Side-chain substitutions in a minibinder

The target is a putative restriction endonuclease domain-containing protein from Anaerolineae.

Target sequence: MVLQHPKLTVEDFYAFLDEQEVDRRYELIEGEIVEMPPSSNPNSRLALRLGSRLNVFVEDNDLGYVMGADGGYTLSPGTVRIPDCSFVSKDRFPDGLPDRIEGGPDLAVEVISPSETATAIMKKVRMYLDAGTHLVWVIYPEDQVVDVYQPTEQGYLLQTVVASGSLQGGDVLPGFSLALKSLFD

Starting binder sequence: MSKEEYLKFLKFLPKAREYGASSATLEYLKILAEKGNAEAVIKAASFTENGGEKTFSFDFKKFLESR

Backbone model:
Amino acid sequence: MVLQHPKLTVEDFYAFLDEQEVDRRYELIEGEIVEMPPSSNPNSRLALRLGSRLNVFVEDNDLGYVMGADGGYTLSPGTVRIPDCSFVSKDRFPDGLPDRIEGGPDLAVEVISPSETATAIMKKVRMYLDAGTHLVWVIYPEDQVVDVYQPTEQGYLLQTVVASGSLQGGDVLPGFSLALKSLFD
Amino acid sequence: MSKEEYLKFLKFLPKAREYGASSATLEYLKILAEKGNAEAVIKAASFTENGGEKTFSFDFKKFLESR
Repeated sequence: MVLQHPKLTVEDFYAFLDEQEVDRRYELIEGEIVEMPPSSNPNSRLALRLGSRLNVFVEDNDLGYVMGADGGYTLSPGTVRIPDCSFVSKDRFPDGLPDRIEGGPDLAVEVISPSETATAIMKKVRMYLDAGTHLVWVIYPEDQVVDVYQPTEQGYLLQTVVASGSLQGGDVLPGFSLALKSLFD
Repeated sequence: MSKEEYLKFLKFLPKAREYGASSATLEYLKILAEKGNAEAVIKAASFTENGGEKTFSFDFKKFLESR
């Protein structure tokens, strides 16, 4: 069988990144390098607000590591995704955070821009969940809601949090709670 | 889909919105309904209210089983 379009590996992707001299954002998606547009200032600010609250909580409770918008995860042999914010448990890396992480984060956070399609968003969520992510927060700034995805025994569950509600860390971040009002105002 | 199923789905969408479903989520549910079963989408959804806080839920296993 002869491929019409070669599929790139994770090793190809990181070699490509090492050769870049400009501050551009890339992901590897099913063997294709895709350039990601910069976040808008409001979305960048929102991700930072959430990330700072997560980081303080995680460090105060010695739970692990919170990463910003530059940390990548190898979700499958042809896929490296870079969430807007993420958390990995200390139990996975007791001796410190490695340069590259295999598998999904324990929590992935995505702040959605108007340009993203529903099918692209759902594909990304499935990629995290299939790679072992326990909790995905998909934040819709325009709607002021958060879609919470988590794995179940034989599938996935979506539950929404409206602007008057709170994000809960569940088993991933025991005791973490953040009112959405404090995030969106 | 049948006229009856379509009208039922049209009533479902504004309720899902009221309970917190994002615009992207509603668009995805429409895609699932068009490709598979509007009844399966409706059956996989739950609407709960705790202390005035409305929650839309969608169980993807239940959707696949209902198709």

Every structure and every gain, loss or tie below is computed, not measured.

1. Problem: With alanine in place of the binder's loop residue Ser22, is predicted binding stronger or weaker? Solution: Stronger. Alanine gives up serine's hydrogen bond to target Asp147 but still rests against target Tyr140 and adds contact with target Asp143, suggesting that a small nonpolar group suits this spot. This mutant becomes the parent for further substitutions.

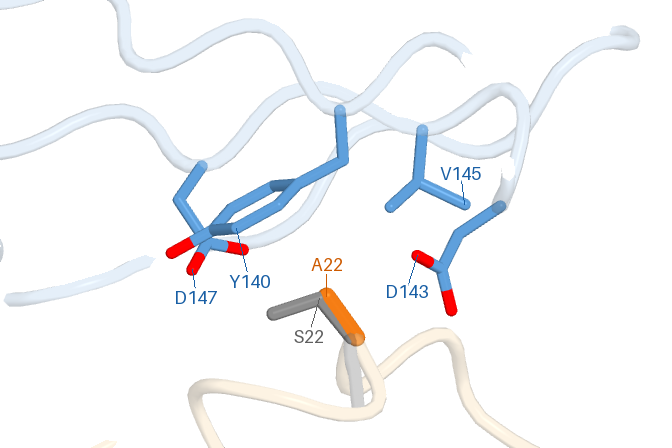
Alanine (new, orange) in place of Ser22 (old, gray), with target Tyr140, Asp143 and Asp147 (blue). Dashes in these pictures mark polar contacts in a single prediction; the description keeps to bonds found in a majority of the models.

2. Problem: Does leucine in place of Phe58, in the binder's second strand, compromise recognition of the target? Solution: Yes, predicted recognition suffers, and the parent stays. Leucine preserves both backbone pairing and packing with target Leu158. Elsewhere, binder Tyr28 loses a hydrogen bond to target Arg126, so the cost may be indirect.

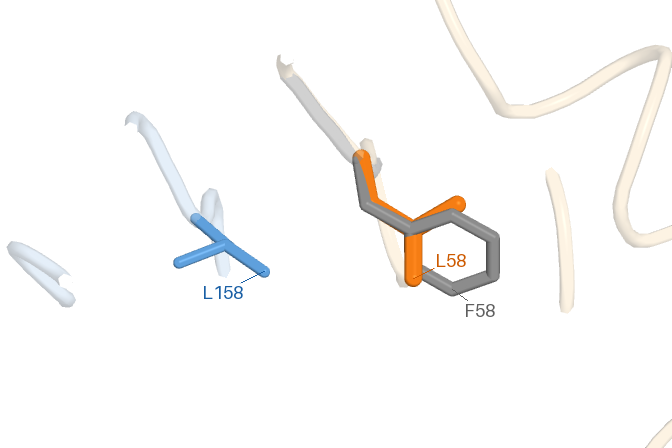
Leucine in place of Phe58, with target Leu158.

3. Problem: Do threonine in place of loop residue Ala21 and leucine in place of second-helix Glu27 weaken or strengthen the binder's grip? Solution: They greatly weaken the predicted grip and are dropped. Position 21 still only grazes target Thr160, while position 27 loses contact with target Ala118. Binder Tyr19 loses its backbone hydrogen bond to target Thr160, and binder Lys61 its bond to target Gln154. Neither substitution can be blamed alone.

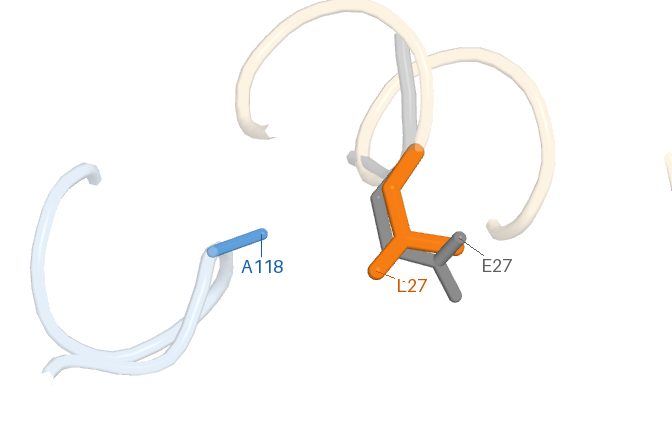
Leucine in place of Glu27, with target Ala118.

4. Problem: Do lysine in place of second-helix Ala24 and threonine in place of second-strand Ser57 help or hurt the binder? Solution: They help predicted binding, and both enter the parent. Lysine keeps alanine's contact with target Tyr140, and its longer chain reaches target Ile121 and hydrogen-bonds to the target backbone at Pro114 and Glu116. Threonine, one methyl larger than serine, settles against target Leu157 and Gln159, previously only brushed. Either or both could explain the gain.

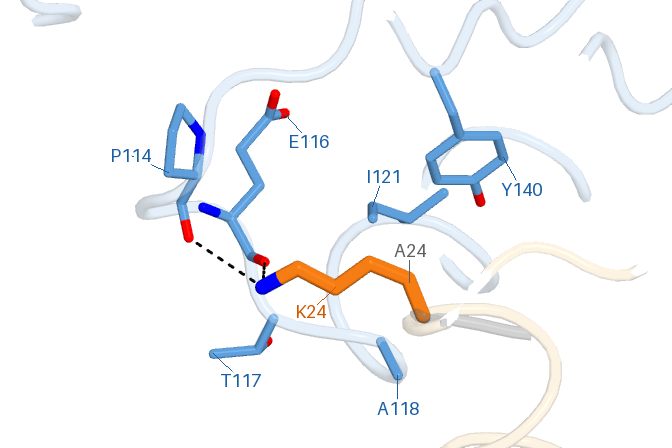
Lysine in place of Ala24, with target Pro114, Glu116, Ile121 and Tyr140.

5. Problem: Is histidine in place of binder Ala21 a downgrade from the parent? Solution: Yes, a large predicted downgrade, so alanine stays. Like alanine, histidine scarcely meets target Thr160, and binder Tyr19 and Phe56 each lose a backbone hydrogen bond to that residue. Extra bulk may distort the loop, which would also fit the mutant carrying threonine here.

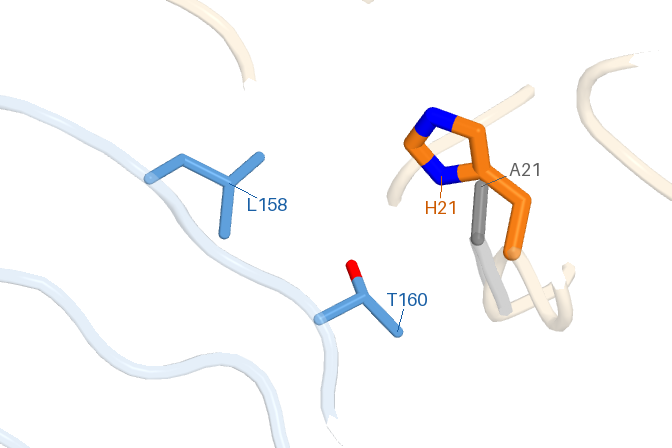
Histidine in place of Ala21, with target Leu158 and Thr160.

6. Problem: Would tyrosine in place of Phe60 and asparagine in place of Ser66, both in the fourth helix, compromise the binder's hold? Solution: Unlikely; the predicted hold is about the same, and the parent stays. Tyrosine keeps the backbone pairing with target Tyr156 and leans on that residue instead of target Met122 and Tyr149. Position 66 makes no lasting contact either way.

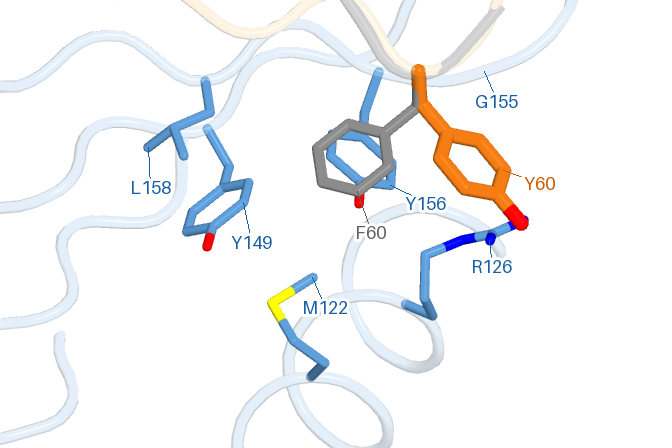
Tyrosine in place of Phe60, with target Met122, Tyr149 and Tyr156.

7. Problem: The binder receives tyrosine in place of Gly20, tryptophan in place of Ala22, isoleucine in place of Glu27 and leucine in place of Tyr28. Is predicted binding stronger or weaker? Solution: Far weaker, and all are dropped. The mutant cannot be placed reliably on the target, so its contacts are unknown. Two large rings may crowd the loop, but the helix substitutions could also matter.

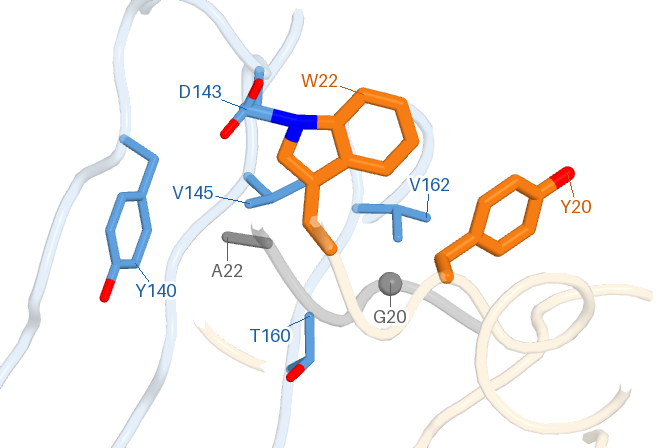
Tryptophan in place of Ala22 and tyrosine in place of Gly20, with target Tyr140, Asp143 and Thr160.

8. Problem: Do valine in place of the binder's first-helix Tyr19 and glycine in place of its Ala22 compromise recognition? Solution: Yes, predicted recognition falls sharply, and neither is kept. Position 19 loses its backbone hydrogen bond to target Thr160, and binder Phe56 loses some contact there too. Glycine, lacking alanine's methyl, gives up the packing against target Tyr140 and Asp143. The two effects cannot be separated.

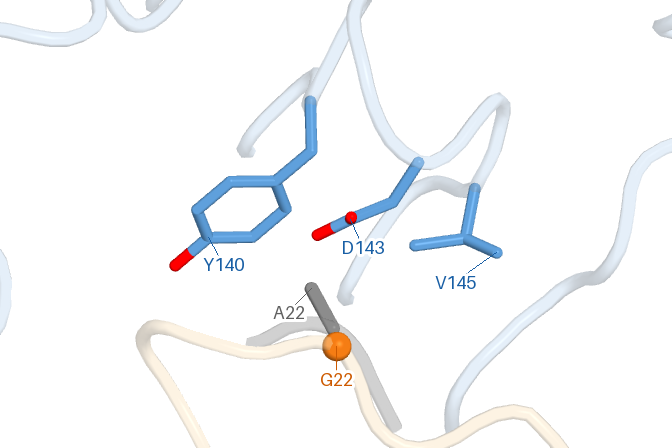
Glycine in place of Ala22, with target Tyr140 and Asp143.

9. Problem: Does valine in place of second-strand Glu53 weaken or strengthen the binder's grip? Solution: Neither; the modelled grip is essentially unchanged, and glutamate stays. Both side chains merely skim target Val162 and Gly165, suggesting that the charge matters little.

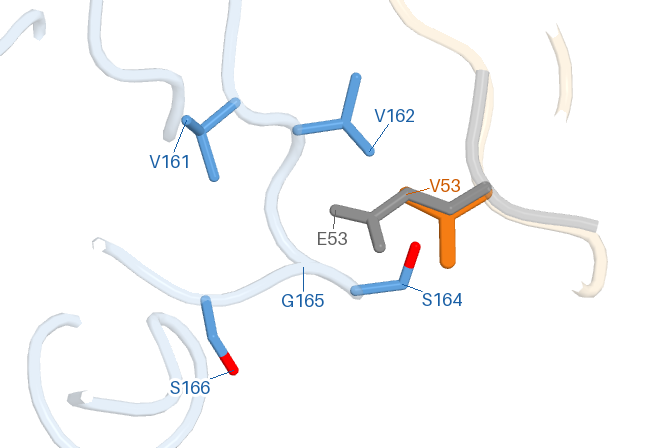
Valine in place of Glu53, with target Val162 and Gly165.

10. Problem: Do glutamate in place of Leu10, serine in place of both Asn37 and Ala45, and tyrosine in place of Phe60 help or hurt the binder? Solution: They help predicted binding, and all four enter the parent. Positions 10 (first helix), 37 (loop) and 45 (first strand) have no persistent target contact before or after. Tyrosine again trades target Met122 and Tyr149 for packing against target Tyr156, which also gains a hydrogen bond from binder Tyr28 and contact with binder Phe58. Since mutant 6 carries the same tyrosine without benefit, it cannot take sole credit.

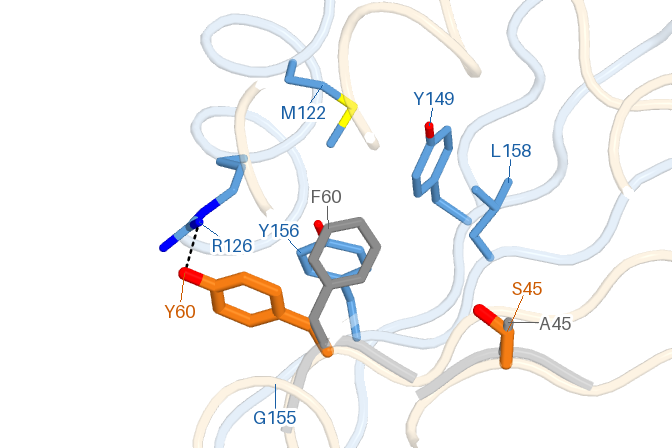
Tyrosine in place of Phe60 and serine in place of Ala45, with target Met122, Tyr149 and Tyr156.

11. Problem: Is a binder with proline in place of Ser23, histidine in place of Tyr28, isoleucine in place of Glu53 and asparagine in place of Phe56 a downgrade? Solution: Yes, a steep predicted downgrade, so the parent stays. Proline, lacking both hydroxyl and backbone NH, loses serine's hydrogen bonds to target Asp143. Histidine keeps contact with target Met122 but not target Tyr156. Backbone pairing with target Thr160 passes from binder position 56 to 53, suggesting that the strand slips. No single cause is isolated.

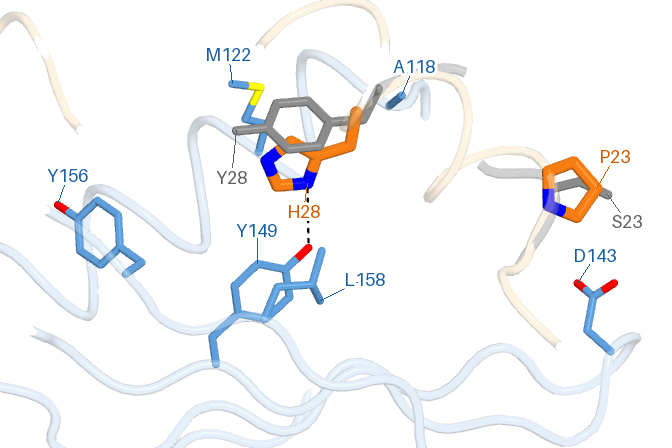
Histidine in place of Tyr28 and proline in place of Ser23, with target Met122, Asp143 and Tyr156.

12. Problem: Would leucine in place of Phe58 compromise the current parent's hold? Solution: Unlikely; the predicted hold is about the same, and phenylalanine stays. Leucine loses contact with target Tyr156 but still pairs and packs with target Leu158. This parent already lacks the bond to target Arg126 lost in mutant 2, which may explain the different outcomes.

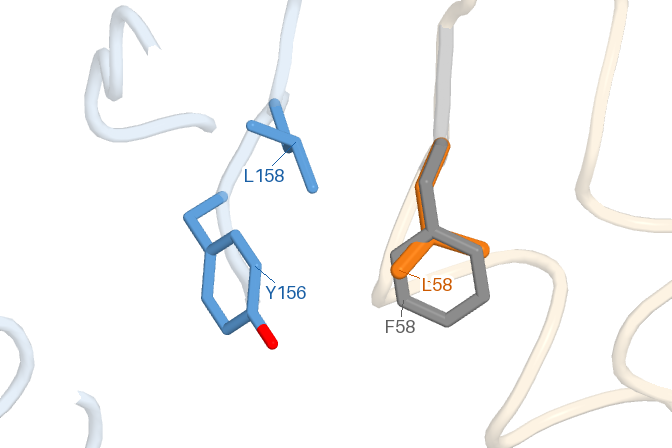
Leucine in place of Phe58, with target Tyr156 and Leu158.

13. Problem: With valine in place of the binder's second-helix Tyr28, is predicted binding stronger or weaker? Solution: Neither; it is about equal, and tyrosine stays. Valine loses the packing and hydrogen bond with target Tyr156, keeps target Met122 and adds target Ala118. Binder Ile31 now meets those last two as well, so new nonpolar contact may compensate.

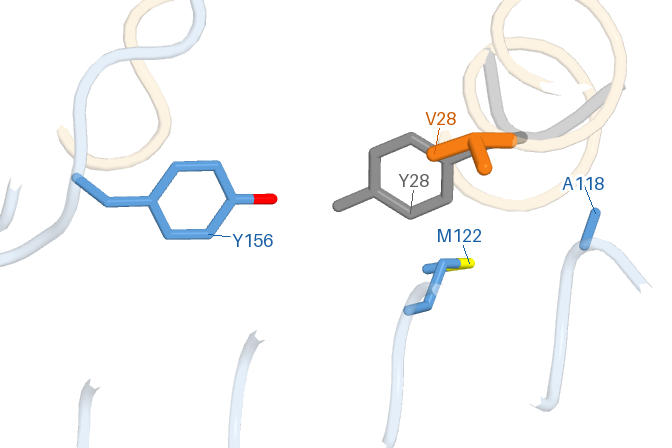
Valine in place of Tyr28, with target Ala118, Met122 and Tyr156.

14. Problem: The binder receives alanine in place of Lys24, lysine in place of Glu53, serine in place of Thr57 and glutamate in place of Tyr60. Is recognition compromised? Solution: No, predicted recognition is essentially unaffected, and the parent stays. Alanine loses lysine's bonds to the target backbone, and serine loses threonine's packing. In possible compensation, binder Lys53 adds contact with target Ser164, while binder Glu60 forms a salt bridge with target Arg126 and keeps its backbone pairing.

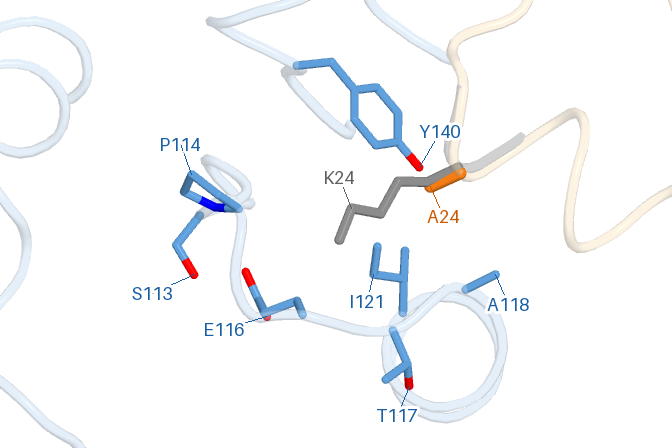
Alanine in place of Lys24, with target Pro114, Glu116, Ala118 and Tyr140.

15. Problem: Does threonine in place of loop residue Gly20 weaken or strengthen the binder's grip? Solution: It greatly weakens the predicted grip and is dropped. Threonine presses against target Thr160, which glycine only brushes, but target Asp143 loses its salt bridge with binder Arg17 and its bond to the backbone of binder Ser23. The loop may need glycine's small size or flexibility, consistent with mutant 7.

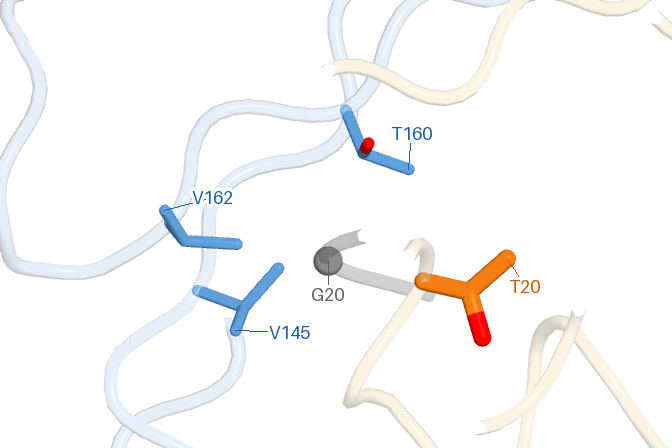
Threonine in place of Gly20, with target Val145, Thr160 and Val162.

The best design overall is mutant 10, which has a confidently modelled interface and is predicted to bind far better than the start. Its substitutions give it Glu10, Ala22, Lys24, Ser37, Ser45, Thr57 and Tyr60.

Final binder sequence: MSKEEYLKFEKFLPKAREYGAASKTLEYLKILAEKGSAEAVIKASSFTENGGEKTFTFDYKKFLESR

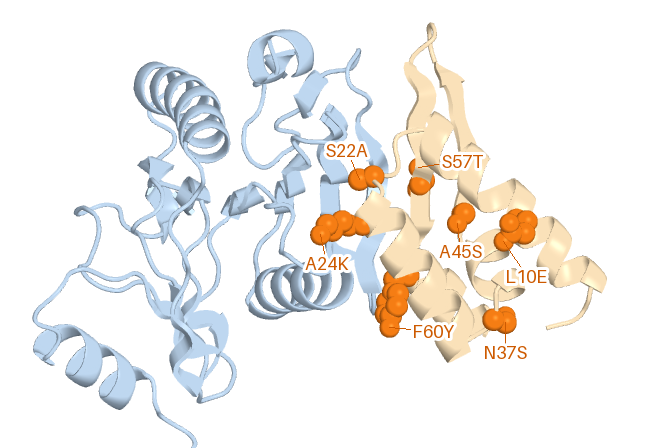
The final complex, with the target pale blue, the binder pale orange and side chains that differ from the start as orange spheres.

The predictions favor a binder whose backbone at positions 56, 58 and 60 pairs with target Thr160, Leu158 and Tyr156, respectively. Phenylalanine is the safest choice at 56 and 58, threonine adds packing at 57, and 60 accepts an aromatic ring or, in one combination, glutamate.

Around the binder's second helix, they favor small, nonpolar Ala22 against target Tyr140, hydroxyl-bearing Ser23 and Thr25 for target Asp143 and Asp147, and tyrosine or valine at 28 against target Met122. Binder Lys24 reaches the target backbone, though it appears replaceable alongside other changes. The predictions disfavor enlarging binder Gly20 or Ala21, or disturbing the hydrogen bonds to target Thr160 and Asp143.